Side-chain preferences of a nanobody against an MmcQ/YjbR family protein

The surface covered by the nanobody lies mainly on two helical stretches of the target, an MmcQ/YjbR family DNA-binding protein. One presents acidic side chains beside an exposed phenylalanine and a lysine, and the other contributes a methionine and a glycine. All structures and binding outcomes described here come from computation, not from measurement.

The target sequence is: MASAESFTRIAIALPDTVSAPHFDRTAFRVKRIFATLAGDGLSANIKFELDEQEFKCQLAPDLFQAIDNGWGRQGWTTMWLAPATDEDVQAALRMAHGHALGPAKKKR

The starting nanobody, of 115 residues, is: EVQLVESGGGLVQAGESLRLSCAASGSISRFRIAGWYRQPPGKQREGVAAINRRGNTMYAESVKGRFAISKANAKNTVYLQMNSLRPEDTAVYYCKVRIGDDYYWGQGTQVTVSS

A model of the two together, with the target as the first chain:
């Protein structure tokens, strides 16, 4: 069972990752923020590519739901920590971290 | 244009294994994501497994621990190793890949798992 503590430990262990307070959440970033942890420790928001978001939400709907707004349409996805294993958290964070190291996608 | 050819399907007994291959006819060194979907008889097509360019994998809960997706970029091929097969795994299996902004589908290969 994953927790706010294990989520944080796994996120910080990823290369070049720093954390910082962000309102009532904790943000994790390299070039860009790729994850935030809710203040209550029950969930996290993680940014995936849209194809990955679709797969995760379809394949593991108890763990992942796209955020129901424009952030969700950009790939931001809620992950629930209680039903997750630390292995689930590590896999999700590695995926999002890898994309955040690359250049931002631009319109034009 | 990329063509995908699936192979490795067939009729097997429950508990046996199969390995599906999805060979691409063009350059695939830059798959963004590749995956396997299946359509069970009388049901909607569902995702089974996916692998991104970095090698991160994703699985449906029903196959986790039994199936393994992989790819060999040098061979332009995506694989699905299916172990401990169950009758519920009976379906037409489709390969789907994304190269650039385009998606490509295979024609499908039948997997039938009998009791």
């Amino acid at each position: 069972m994953a927790s706010a503590e294990s989520f944080t430990r796994i996120a910080i262990a990823l290369p070049d990752t720093v954390s910082a307070p962000h309102f009532d959440r904790t943000a994790f970033r390299v070039k860009r923020i790729f994850a935030t942890l809710a203040g209550d420790g029950l969930s996290a928001n993680i940014k995936f590519e849209l194809d990955e978001q679709e797969f995760k939400c379809q394949l593991a709907p108890d763990l992942f739901q796209a955020i129901d707004n424009g952030w969700g349409r950009q790939g931001w996805t809620t992950m629930w920590l209680a039903p997750a294993t630390d292995e689930d958290v590590q896999a999700a964070l590695r995926m999002a971290h890898g994309h955040a190291l690359g250049p931002a996608k631009k319109k034009r | 244009e990329v063509q995908l050819v699936e192979s490795g399907g067939g009729l097997v007994q429950a508990g046996e294994s199969l390995r599906l291959s999805c060979a691409a006819s063009g350059s695939i060194s830059r798959f963004r994501i590749a995956g396997w979907y299946r359509q069970p008889p009388g049901k909607q097509r569902e995702g089974v497994a996916a692998i991104n360019r970095r090698g991160n994998t994703m699985y449906a809960e029903s196959v986790k621990g039994r199936f393994a997706i992989s790819k060999a970029n040098a061979k332009n091929t995506v694989y699905l190793q299916m172990n401990s097969l169950r009758p519920e795994d009976t379906a037409v299996y489709y390969c789907k890949v994304r190269i650039g902004d385009d998606y490509y589908w295979g024609q499908g290969t039948q997997v039938t798992v009998s009791s």

Residues are numbered sequentially along each chain, not by an antibody scheme. In the starting model, the binder's Ile33, Arg98 and Tyr103 gather around target Asp51, while its Tyr37, Ala50 and Met58 lie against target Phe55. In CDR2, Asn52 hydrogen-bonds to target Glu52, and Arg54 and Asn56 reach target Gly98 and Met95, respectively. Each round alters the baseline, meaning the best design so far.

The first round pairs N52F with N56A and is predicted to be damaging. In the baseline, binder Asn52 donates a hydrogen bond to target Glu52 and Asn56 rests on target Met95; the variant has no reliable modelled placement. A phenyl ring cannot replace that bond and alanine has little reach, but the effects of the two changes cannot be separated.

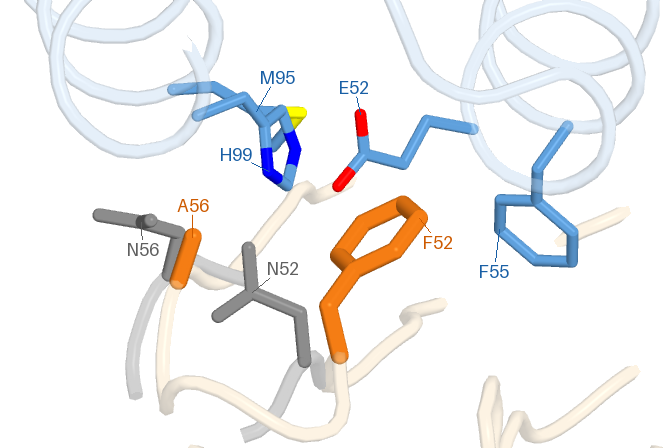
N52F and N56A near target Glu52, Phe55, Met95 and His99, with old side chains in gray, new ones in orange and target residues in blue. Throughout, dashed lines are the polar contacts of just the one model drawn; the discussion ignores those that don't recur across predictions.

A50Q, in CDR2, is computed to be favorable. Like the alanine, the glutamine touches target Phe55, but it also extends to hydrogen-bond with the backbone of target Asp51. The longer side chain may fill the space better, even though binder Met58 loses contact with target Met95. Gln50 enters the baseline.

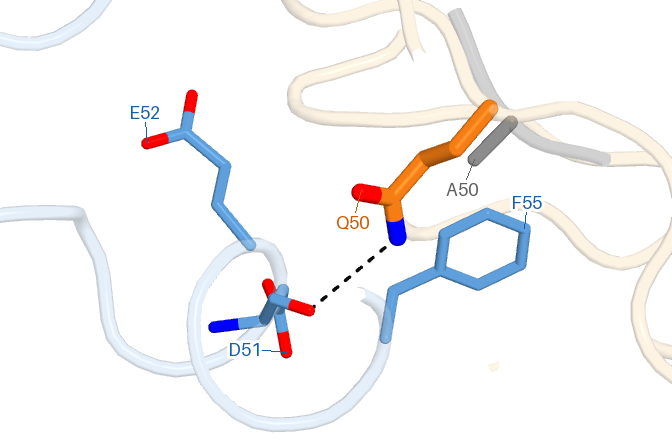
A50Q beside target Asp51, Glu52 and Phe55.

Together, I33F and R54F are computed to be unfavorable. The binder's Phe33, in CDR1, sits against target Asp51 as the isoleucine does, while Phe54 gives up the arginine's hydrogen bond to the backbone of target Gly98 and lies on Gly98 and His99. Binder Lys96 gains a salt bridge to target Glu54, but Gln50 loses its backbone bond. Either change could be responsible.

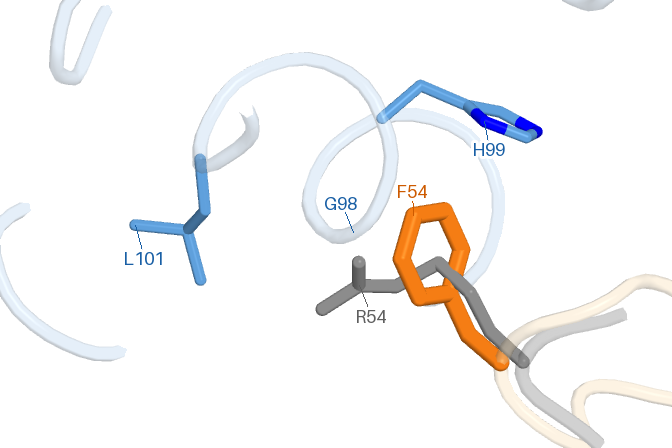
R54F with target Gly98, His99 and Leu101.

I33V with Y59G is predicted to be severely damaging. Binder Ile33 ordinarily contacts target Asp51, whereas Tyr59 only grazes target Leu59, and the variant cannot be placed with confidence. Valine may be too short, or glycine may loosen the strand at the end of CDR2.

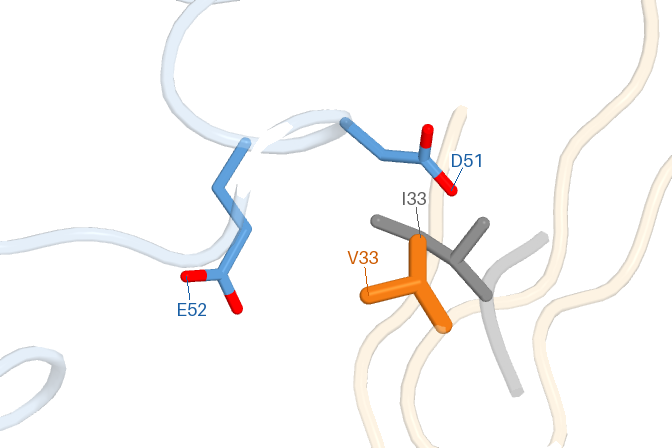
I33V next to target Asp51 and Glu52.

The combination of I33F and M58D is computed to be unfavorable. Binder Met58 lies across target Phe55, Lys56 and Leu59; aspartate leaves Leu59 but keeps the other contacts and forms a salt bridge with Lys56. Phe33 stays on target Asp51, and the bond from binder Gln50 to that residue's backbone again disappears. The new charge pair is evidently insufficient in this setting.

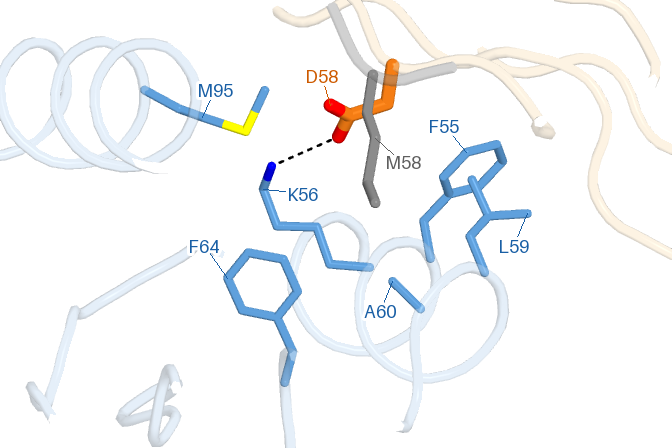
M58D among target Phe55, Lys56, Leu59 and Met95.

When I33F is paired with Y103A, the result is predicted to be tolerated, with no clear gain or loss. In CDR3, alanine abandons the tyrosine's hydrogen bond and packing with target Asp51, while Phe33 spreads over target Asp51, Glu52 and Phe55. Binder Gln50 shifts to target Lys56 and Met95, and binder Lys96 pairs with Asp51. Removing one ring may make room for the other. The baseline is unchanged.

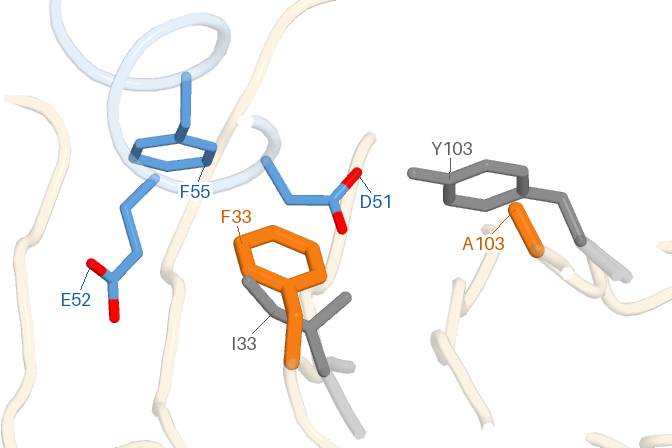
I33F and Y103A around target Asp51, Glu52 and Phe55.

On its own, N56L is predicted to be damaging. The binder's leucine retains the asparagine's contact with target Met95 and adds target Arg94, and salt bridges appear from binder Arg32 and Lys96 to target Glu49 and Glu54, respectively. These apparent gains do not explain the outcome.

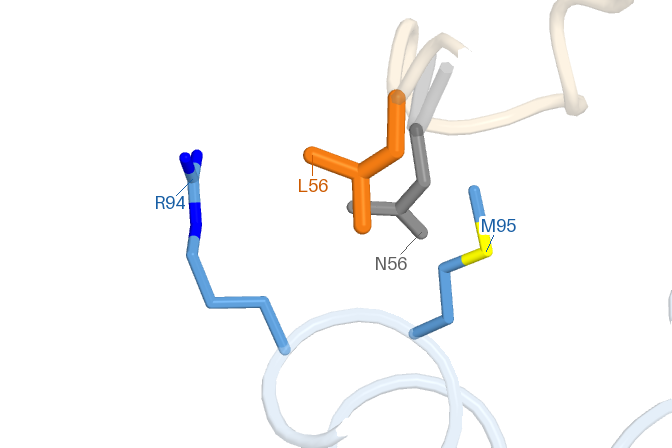
N56L against target Arg94 and Met95.

R98K is computed to be strongly unfavorable. Arg98, in the binder's CDR3, forms a salt bridge with target Asp51, and with lysine no dependable complex emerges. Since the charge is preserved, the position probably needs arginine's reach or its flat guanidinium group, which can engage both oxygens of a carboxylate.

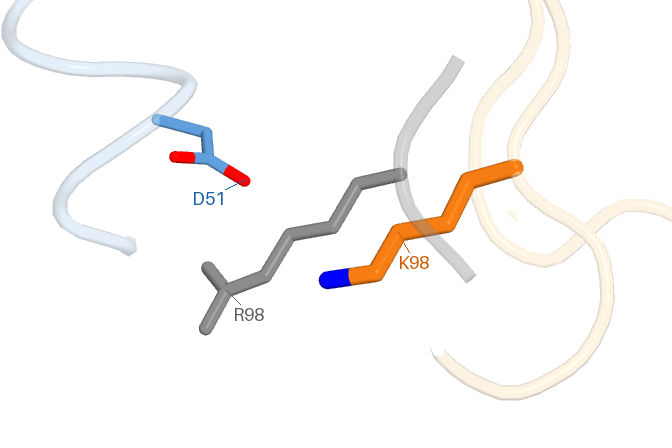
R98K near target Asp51.

N56L accompanied by Y59V is predicted to be advantageous. Leu56 again covers target Arg94 and Met95, and Val59, like the tyrosine, scarcely meets target Leu59. Because N56L alone fares worse against the same baseline, the difference lies with Y59V, at least alongside Leu56. The contacts offer no reason, though a β-branched residue might steady the strand. Both changes are carried forward.

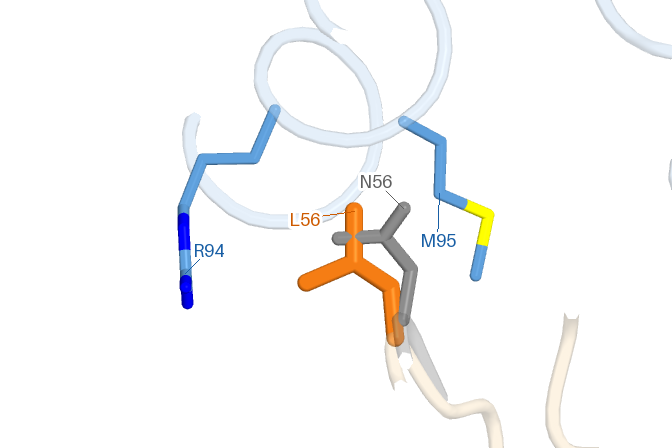
N56L alongside target Arg94 and Met95.

Tested alone, I33F is computed to be highly unfavorable. The ring still touches target Asp51, but that residue loses both its salt bridge with binder Arg98 and its backbone bond with Gln50. Arg98 turns to target Glu49, close to the like charge of target Lys105, and binder Lys64 parts from target Asp88. With Tyr103 present, the larger side chain appears to crowd its neighbors away from Asp51.

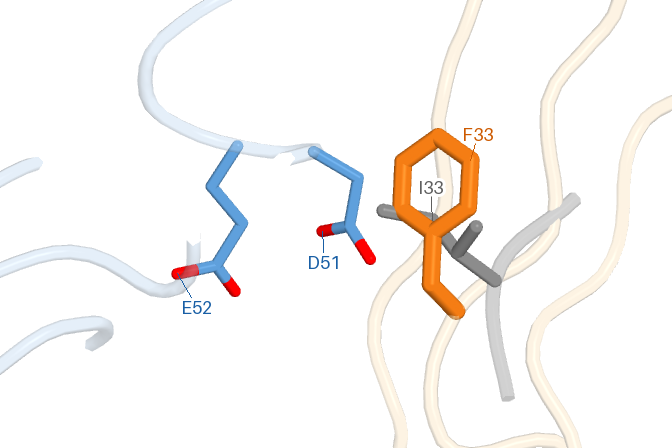
I33F beside target Asp51 and Glu52.

A large loss follows from N52L, which is predicted to be very damaging. The baseline's hydrogen bond from Asn52 to target Glu52 is impossible for leucine, and the model finds no convincing arrangement. As the two side chains are similar in size, polarity is probably what matters, which also fits the earlier variant containing Phe52.

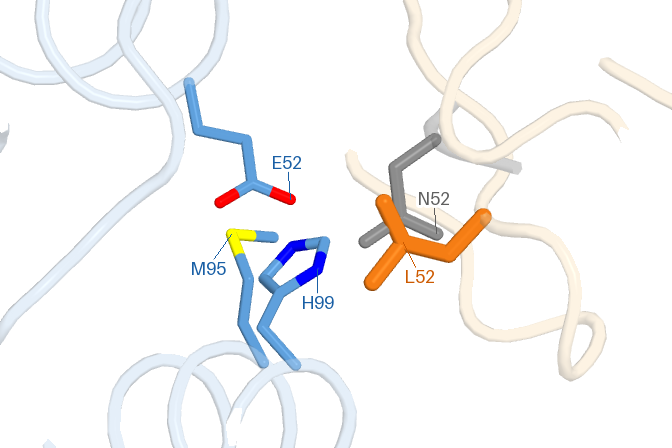
N52L near target Glu52, Met95 and His99.

M58D combined with Y103R is computed to be favorable. Binder Asp58 trades the methionine's contact with target Leu59 for Met95, stays on Phe55 and Lys56, and forms a salt bridge with Lys56. Arg103 replaces the tyrosine's hydrogen bond to target Asp51 with a salt bridge. Binder Arg32 also pairs with target Glu49 and Ile33 reaches Glu52, although the Gln50 backbone bond and the bridge from Lys64 to target Asp88 are lost. Better charge matching is a plausible cause, but neither change can take sole credit. Both join the baseline.

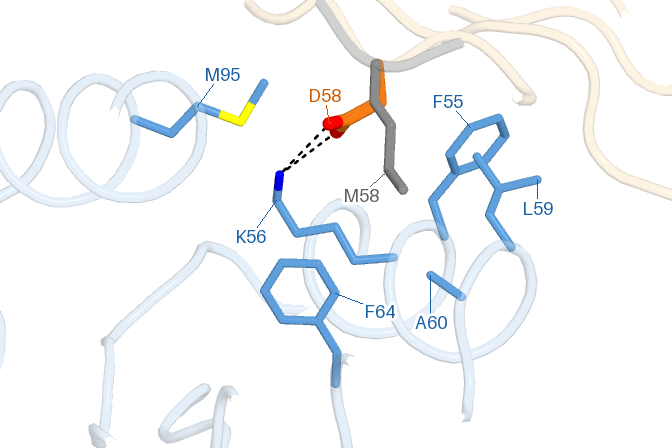
M58D with target Phe55, Lys56, Leu59 and Met95.

By itself, R54F is predicted to be advantageous and is kept. In this baseline binder Arg54 merely touches target Gly98, with no hydrogen bond to forfeit, whereas phenylalanine covers both Gly98 and His99. A glycine leaves a flat patch of helix exposed, which may suit a ring. The earlier loss with R54F could reflect the accompanying I33F or the bond that Arg54 makes in that older baseline.

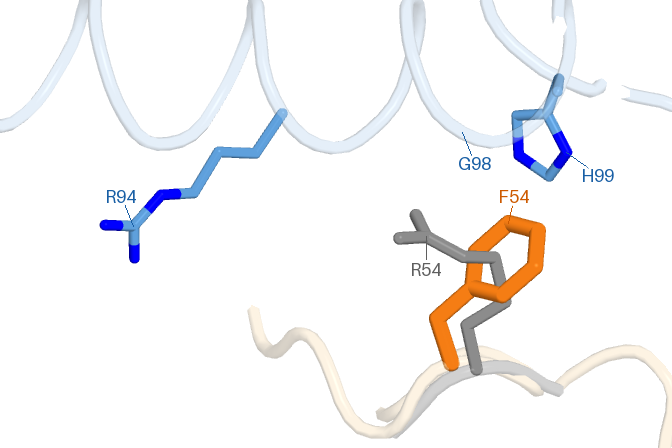
R54F by target Arg94, Gly98 and His99.

The pair N52R and R98D is computed to be markedly unfavorable. It replaces the binder residues that hydrogen-bond to target Glu52 and form a salt bridge with target Asp51, and no trustworthy placement remains. Aspartate would be expected to repel Asp51, and arginine may be too long for position 52 despite its complementary charge.

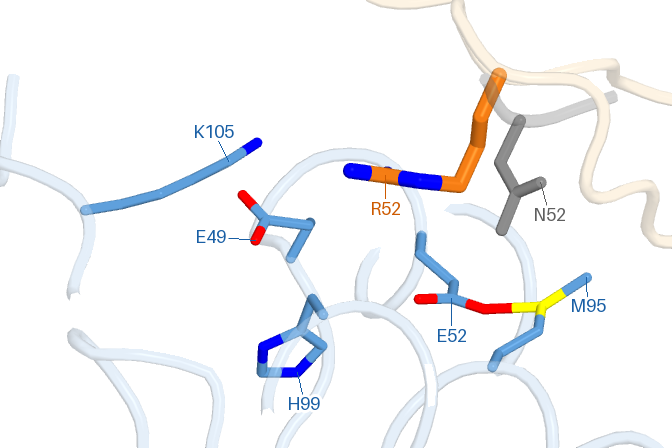
N52R amid target Glu49, Glu52, Met95, His99 and Lys105.

The reversion Q50A is predicted to be heavily damaging. Both residues contact target Phe55, and binder Gln50 already lacks its backbone bond in this baseline, so the contacts do not account for the loss. Taken with the earlier gain from A50Q, the result suggests that the glutamine's volume matters more than that particular bond.

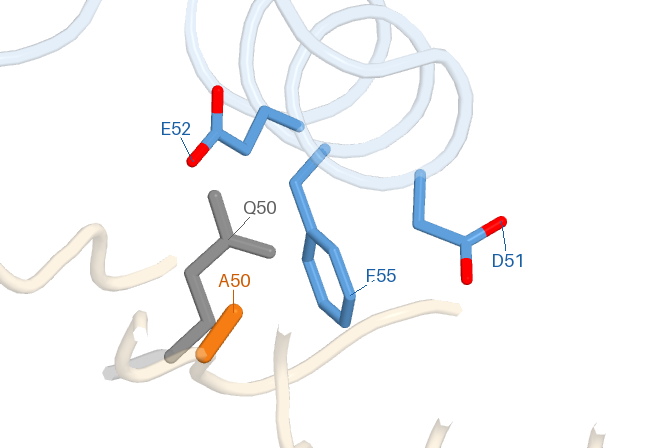
Q50A next to target Asp51, Glu52 and Phe55.

F54V together with D58W is computed to be very unfavorable. In the baseline, Phe54 covers target Gly98 and His99, and Asp58 lies on target Phe55 while pairing with Lys56; the variant yields no credible complex. Valine offers less surface, and tryptophan removes the charge and adds bulk, so either may contribute.

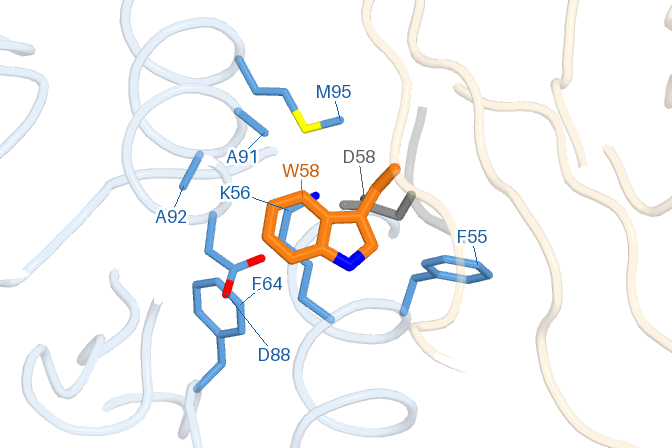
D58W among target Phe55, Lys56, Phe64 and Met95.

The best design overall carries A50Q, R54F, N56L, M58D, Y59V and Y103R. It is predicted to be far more favorable than the start, and its interface is modelled with confidence.

Its sequence is: EVQLVESGGGLVQAGESLRLSCAASGSISRFRIAGWYRQPPGKQREGVAQINRFGLTDVAESVKGRFAISKANAKNTVYLQMNSLRPEDTAVYYCKVRIGDDRYWGQGTQVTVSS

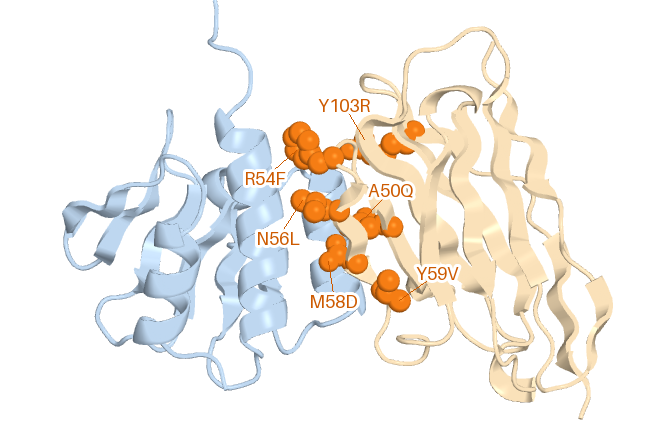
The whole final complex, with the target in pale blue, the binder in pale orange and side chains that differ from the start as orange spheres.

The predictions favor a binder that meets the target's acidic patch with positive charge. Arg98, Arg103 and Lys96 converge on target Asp51, with Lys96 also reaching Glu54 and Arg32 pairing with Glu49. Of these, position 98 has the clearest requirement, since even lysine serves poorly. Target Glu52 is best met by a small hydrogen-bond donor, Asn52, and the neighboring position 33 by isoleucine.

Around target Phe55, the models favor the bulk of Gln50 alongside Tyr37, and an aspartate at 58 facing target Lys56, although its benefit is seen only with Arg103. On the other helix they favor an aromatic ring at 54 over Gly98 and His99, and leucine at 56 against Arg94 and Met95 when valine occupies 59. On the same predictions, the things to avoid are hydrophobic residues at 52, replacement of Arg98, alanine at 50, and phenylalanine at 33 while Tyr103 remains. Glycine at 59, tryptophan at 58 and valine at 33 or 54 are also suspect, though each appears only as part of a pair.